Mutating a minibinder against an SMI1/KNR4 family protein

The starting design is a 69-residue minibinder, mostly helical with a strand near its C-terminus. Its target is an SMI1/KNR4 family protein from Gammaproteobacteria, possibly a single domain of it, and how the design sits on that target cannot be predicted with confidence. Every structure and binding outcome here is computed, and none comes from a measurement.

Target sequence: MPQGIRVFAKEFLVENYDCSEYLSKYEGGYYDNEACLQLLLPISEVAIDTKHQHLVIGHAGSDGIEFCYRIHKPGVWVFYPIEFEFQMVAANIGQLIEGWCNGTIKV

Starting design: QSAVERILEEFERKMREVMARSRSGEISFDEALDEAEEVGEEAMRLLAENGANPAAALRPIFSLILLNQ

Structure prediction before any mutation:
């Protein structure tokens, strides 16, 4: 399925996804050299998944597992595409990065 | 006030209206997404018609986001 690039006001994205931390601090993405993993995507690769209505901001490196924000829900979530399930994994991106790097957050 | 400035102010106003209607439940999230896209596309068209580079003019107030369908 072809992906389309669409224009959204930042205010609209923040209203629906509470994603201001990503937009202000992580638009360049985040690469974890120790895990060899692009944990957060740069803004050019961030996507809204219209089927499940989540904002995809990263990948956990295997099986299509995604880091994301959910509509009108707090925190950073993981989407498991095989199970079609969401699990909240951190209160914010800073906690996600810390927990991923020290092994307390796993997918 | 320049034509570009008026276009940007109207874009922001229309986007806030979409957000308010979505927040109140008047429209669904899918409807809000469609309307927000239309507002953005109109703003880009109007900016181009007025001699602006739409991506540069809009960059301070919006993001270019992929839609996966």
């Amino acid at each position: 399925m072809p992906q389309g690039i669409r224009v959204f006001a930042k205010e609209f994205l923040v209203e629906n996804y509470d994603c201001s931390e990503y937009l202000s601090k992580y638009e360049g993405g985040y690469y974890d050299n120790e895990a060899c993993l692009q944990l957060l995507l740069p803004i050019s690769e961030v996507a809204i998944d219209t089927k499940h209505q989540h904002l995809v901001i990263g990948h956990a490196g295997s099986d299509g597992i995604e880091f994301c924000y959910r509509i009108h829900k707090p925190g950073v979530w993981v989407f498991y595409p095989i199970e079609f399930e969401f699990q909240m994994v951190a209160a914010n991106i800073g906690q996600l990065i810390e927990g991923w790097c020290n092994g307390t957050i796993k997918v | 006030q320049s034509a570009v400035e008026r276009i940007l102010e109207e874009f922001e106003r229309k986007m806030r209206e979409v957000m308010a209607r979505s927040r109140s439940g008047e429209i669904s999230f899918d409807e809000a997404l469609d309307e927000a896209e239309e507002v953005g596309e109109e703003a880009m068209r109007l900016l181009a018609e007025n001699g602006a580079n739409p991506a540069a003019a809009l960059r301070p107030i919006f993001s270019l986001i992929l839609l996966n369908q």

Each candidate is made from the baseline, the best design so far, and compared with it. Mutations always refer to binder residues.

1. A32L underperforms the starting design in silico. Leucine puts a much larger nonpolar side chain on the binder's second helix. Neither version has a reliable placement on the target, so contacts cannot explain the loss.

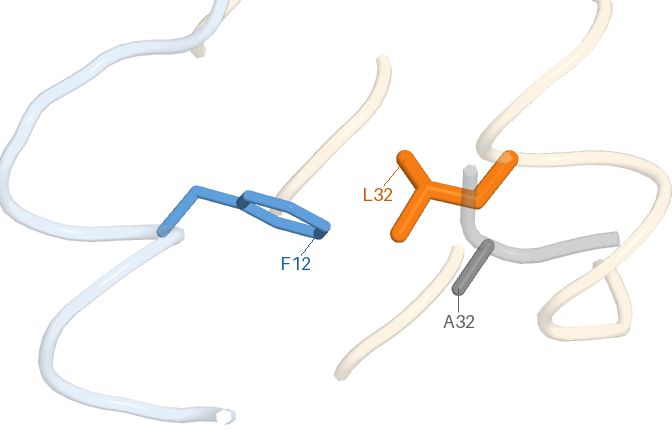
A32L near target F12, with the old side chain in gray, the new one in orange and the target in blue. Dashes in these pictures mark polar contacts in a single prediction; some don't hold up in repeat predictions, and the text doesn't count them.

2. I65L has a neutral predicted effect. This strand position keeps its size and hydrophobicity while the side chain's branch point moves outward. The binding mode remains uncertain, and isoleucine stays.

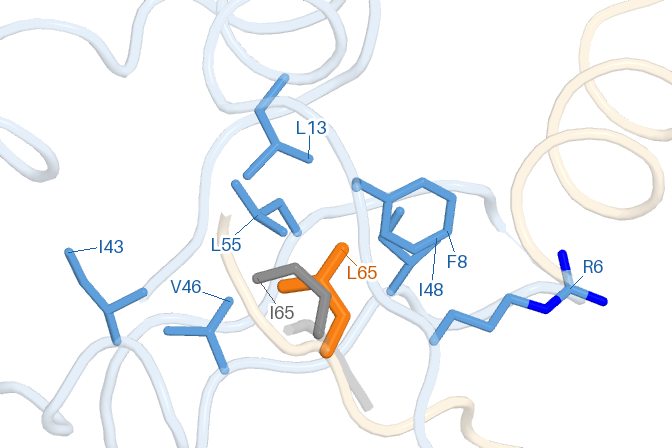
I65L with target R6, F8, L13, I43, V46, I48 and L55.

3. For L33N, the predicted effect is negative. A polar amide replaces a hydrophobic side chain on the second helix. Losing nonpolar surface may be the cost, although there are no dependable contacts to confirm it.

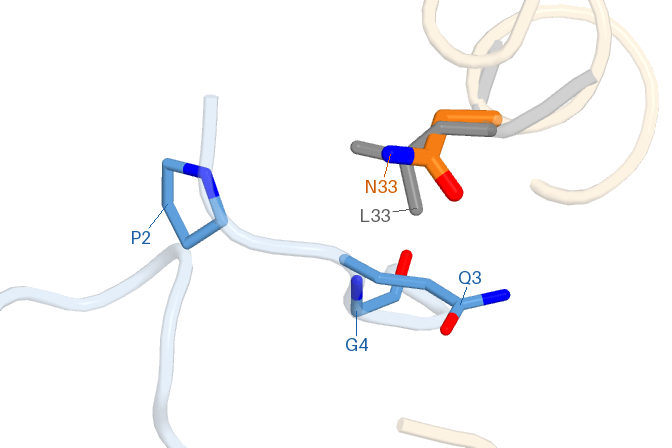
L33N with target P2, Q3 and G4, the old binder superimposed on the new pose.

4. F29L/E37K underperforms in silico. The second helix loses an aromatic ring at one position and reverses its charge at another. With the pose unresolved and the mutations made together, neither can be singled out.

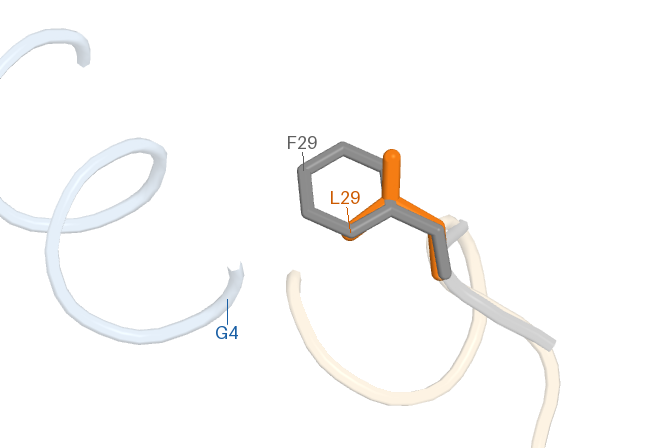
F29L near target G4, with the old binder overlaid on the new pose.

5. M19P has a negative predicted effect. The first helix gives up a long, flexible nonpolar side chain, which may matter in itself. Proline also lacks the backbone NH that a helical hydrogen bond needs, a possible further cost.

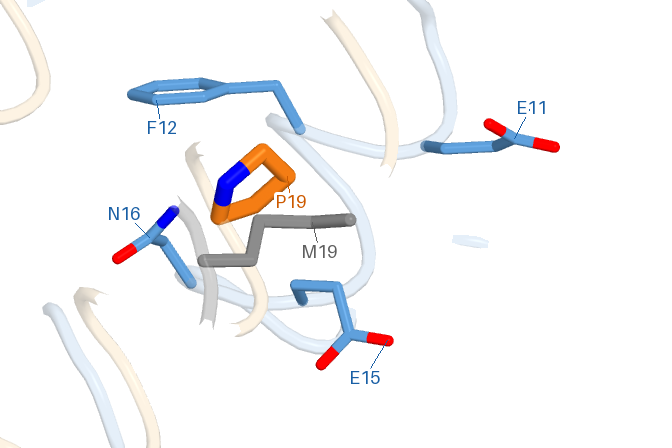
M19P with target E11, F12, E15 and N16.

6. M15I/L67D underperforms the baseline in silico. It places a beta-branched residue, one that forks next to the backbone, in the first helix and exchanges a strand leucine for an acid. Either could be unfavorable, and the uncertain models do not distinguish them.

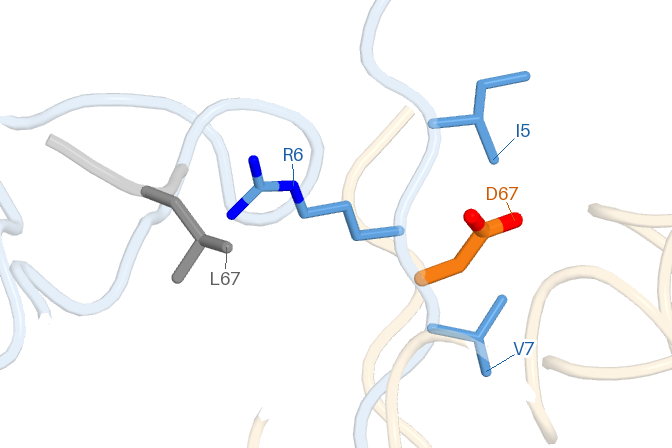
L67D with target I5, R6 and V7, the old binder aligned to the new pose.

7. The predicted effect of A36E is negative. A methyl group on the second helix becomes a longer, charged side chain that needs both room and a polar environment. The site may offer neither, but no trustworthy pose is available to check.

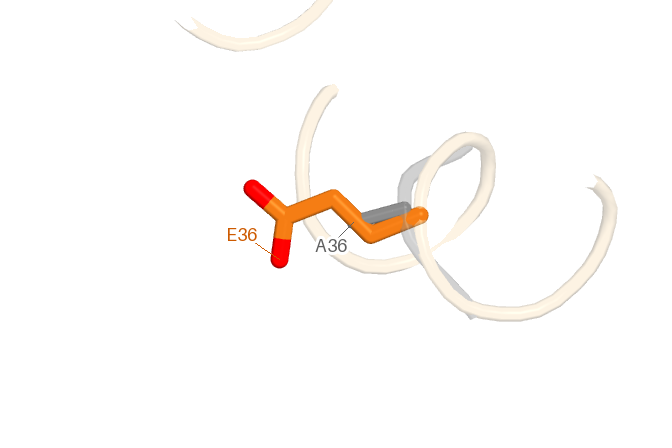
A36E with the old binder overlaid on the new pose and no target residue near enough to draw.

8. L33E underperforms in silico, with the binder's placement still unsettled. Both a neutral amide and an acid have now fared worse than leucine here, which suggests that this second-helix position favors a hydrophobic residue.

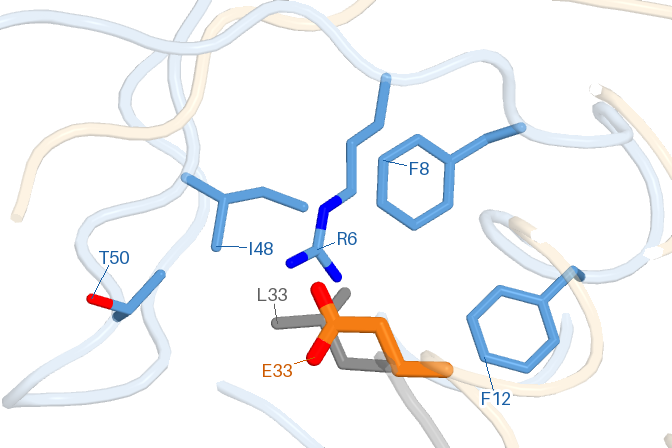
L33E with target R6, F8, F12, I48 and T50.

9. S63L performs on a par with the baseline in silico. Replacing a small hydroxyl-bearing side chain with leucine makes the strand more hydrophobic without producing a well-defined complex. Serine is retained.

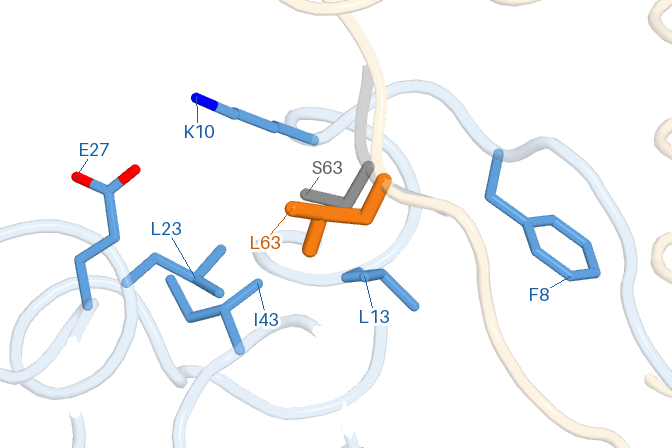
S63L with target F8, K10, L13, L23, E27 and I43.

10. With M19R, the predicted effect is negative. Arginine is long and flexible like methionine but ends in a positive charge. Reach alone therefore seems insufficient at this first-helix position, though the contacts remain unknown.

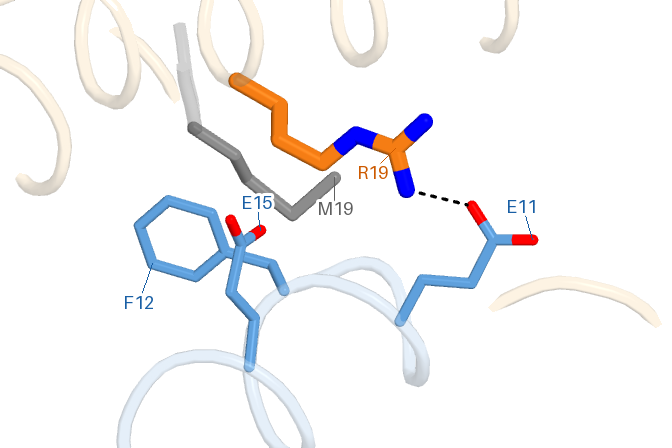
M19R with target E11, F12 and E15.

11. M19I underperforms in silico. Isoleucine preserves hydrophobicity but is shorter and branched. Taken with proline and arginine, it suggests that the position prefers methionine's combination of nonpolar character and a pliable, unbranched shape.

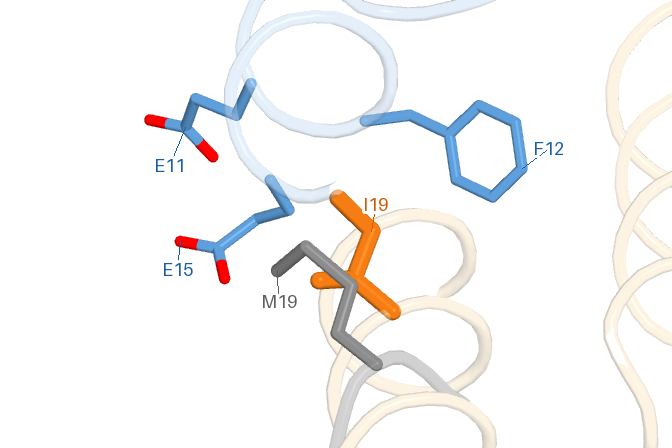
M19I with target E11, F12 and E15.

12. M44V is neutral in silico. A shorter, branched side chain at this point on the second helix makes little difference, and the pose stays in doubt. The starting design remains the baseline.

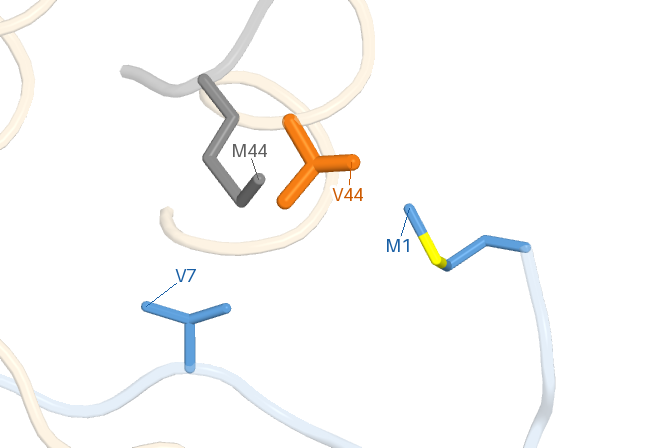
M44V with target M1 and V7.

13. L66A/L67V outperforms the starting design in silico and becomes the baseline. The binder now has a credible pose in which its strand pairs with the target's backbone. Binder A66 makes backbone hydrogen bonds with target V46 and I48 and rests against A47. Binder V67 makes one with target G4 and contacts R6, F8 and I48. Valine generally favors strands, and alanine may let the backbones approach more closely, but the gain can only be assigned to the pair.

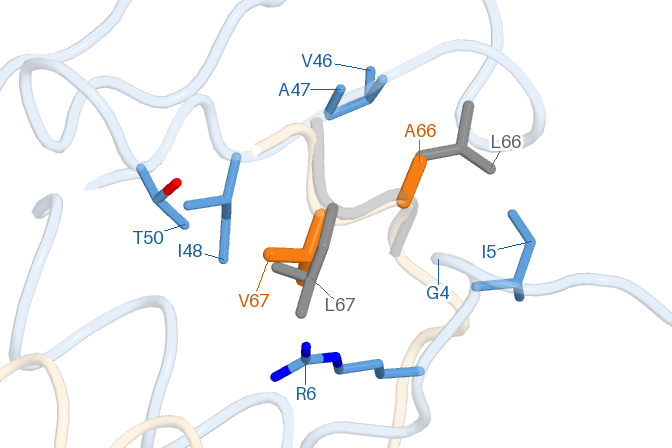
L66A/L67V with target G4, I5, R6, V46, A47, I48 and T50.

14. M19H has a negative predicted effect. In the baseline, binder M19 lies against E11, F12 and E15 of a target helix, whereas the histidine variant can no longer be placed reliably. Methionine can plausibly mold itself to the aromatic ring and the carbon stems of the glutamates. Such a fit would also account for the losses with proline, arginine and isoleucine.

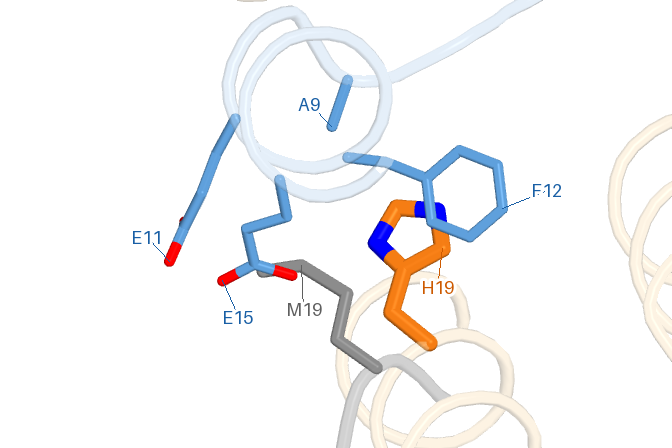
M19H with target A9, E11, F12 and E15.

15. For F62A, the predicted effect is strongly positive, and the mutation is carried forward. On the binder's strand, F62 packed against target V7, while alanine only grazes target V7, F8, A9 and K10. The gains appear elsewhere: binder D30 hydrogen-bonds to target Q53, binder E41 forms a salt bridge with target R6, and binder M44 meets target M1. Meanwhile, binder D34 loses its bridge to target R6, and binder A32 and V67 lose contact with target F12 and I48, respectively. The bulky ring may have kept the rest of the binder from seating well, so a side chain that touches the target is not necessarily helping.

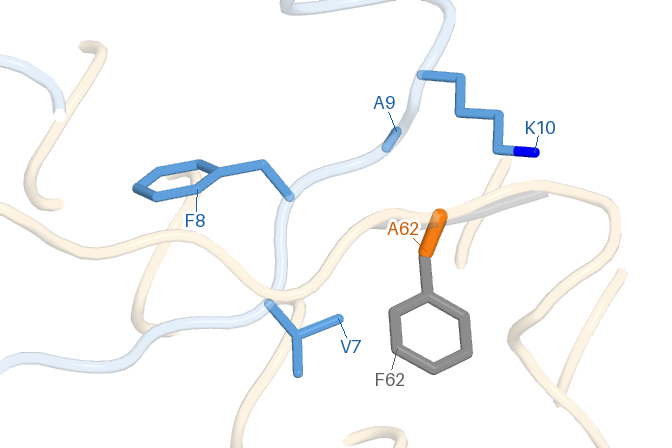
F62A with target V7, F8, A9 and K10.

16. M19R/D30E underperforms in silico by a wide margin. Binder R19 keeps the contacts with target E11, F12 and E15 and adds a salt bridge to E11, but binder R16 loses its own bridge to that residue. On the second helix, E30 has no consistent partner where D30 bonded to target Q53. Binder E41 and A36 also lose their contacts with target R6 and F12, while binder F11 and A32 gain contacts with target V7 and F12. The new salt bridge seems merely to replace an existing one. M19R was unfavorable alone on an earlier baseline, but its share of this loss is unknown.

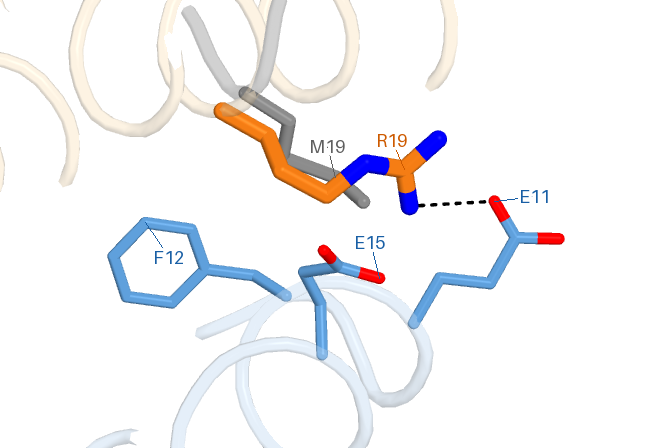
M19R beside target E11, F12 and E15.

17. I65V leaves the prediction essentially unchanged and is not kept. Both residues make a backbone hydrogen bond with target R6 and touch target V46 and I48. The shorter valine loses target F8, L13 and I43 and picks up A47. Since leucine was also neutral, strand pairing and a branched aliphatic side chain may matter more here than exact shape.

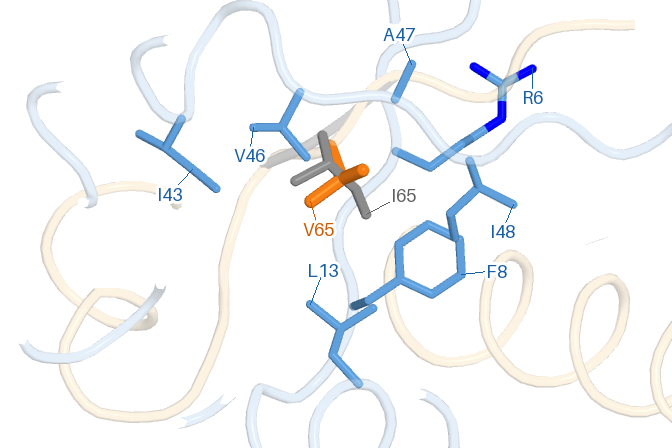
I65V with target R6, F8, L13, I43, V46, A47 and I48.

18. S22Q outperforms the baseline in silico and is adopted. Serine on the first helix had no stable contact with the target, whereas glutamine hydrogen-bonds to target N16. Its extra length probably brings the two amides within reach of each other. Binder A32 also regains target F12, while binder F29 loses its contact with target Y17.

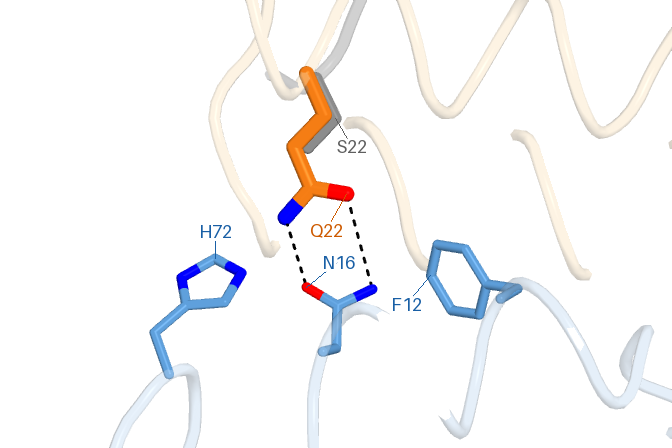
S22Q with target F12, N16 and H72.

19. The predicted effect of M44L is neutral, so methionine stays. Both side chains reach from the second helix to target V7. Together with the earlier valine result, this suggests that several nonpolar shapes serve about equally well here.

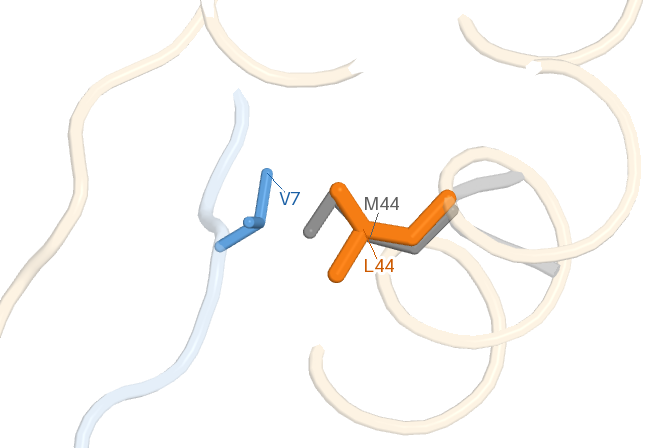
M44L with target V7.

The best design overall carries S22Q/F62A/L66A/L67V. It far outperforms the starting design in silico, and its interface is predicted with confidence.

Final design: QSAVERILEEFERKMREVMARQRSGEISFDEALDEAEEVGEEAMRLLAENGANPAAALRPIASLIAVNQ

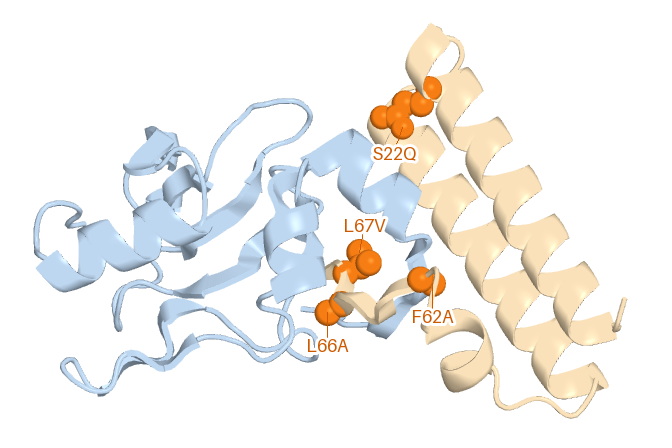
The whole final complex, with the target in pale blue, the binder in pale orange and the side chains that differ from the start as orange spheres.

Against this target, the predictions favor a binder strand that pairs closely with the target's backbone. Binder I61, just before the strand, and S63, I65 and V67 bond to target K10, F8, R6 and G4, respectively. Along the other edge, binder A66 and N68 bond to target V46, I48 and T50. The clearest side-chain preference is for a small residue at binder position 62, with alanine at 66 and valine at 67 favored as a pair. Position 65 sits among hydrophobic target residues and appears to tolerate several branched aliphatic side chains.

The predictions also favor nonpolar helix faces over target F8 and F12, supplied by binder M15, M19, A32, L33 and A36. Methionine is preferred at 19, leucine at 33 and alanine at 32 and 36, while 44 accepts other nonpolar residues. Polar partners surround this patch. Binder R16 and R23 meet target E11 and E15, binder E37 and E41 meet target R6, and binder Q22 and D30 hydrogen-bond to target N16 and Q53.

The predictions argue against a bulky ring at binder position 62, larger residues at 32 or 36, polar residues at 33 and replacement of M19. The evidence at 32, 33 and 36 is more tentative because it comes from candidates whose poses were uncertain.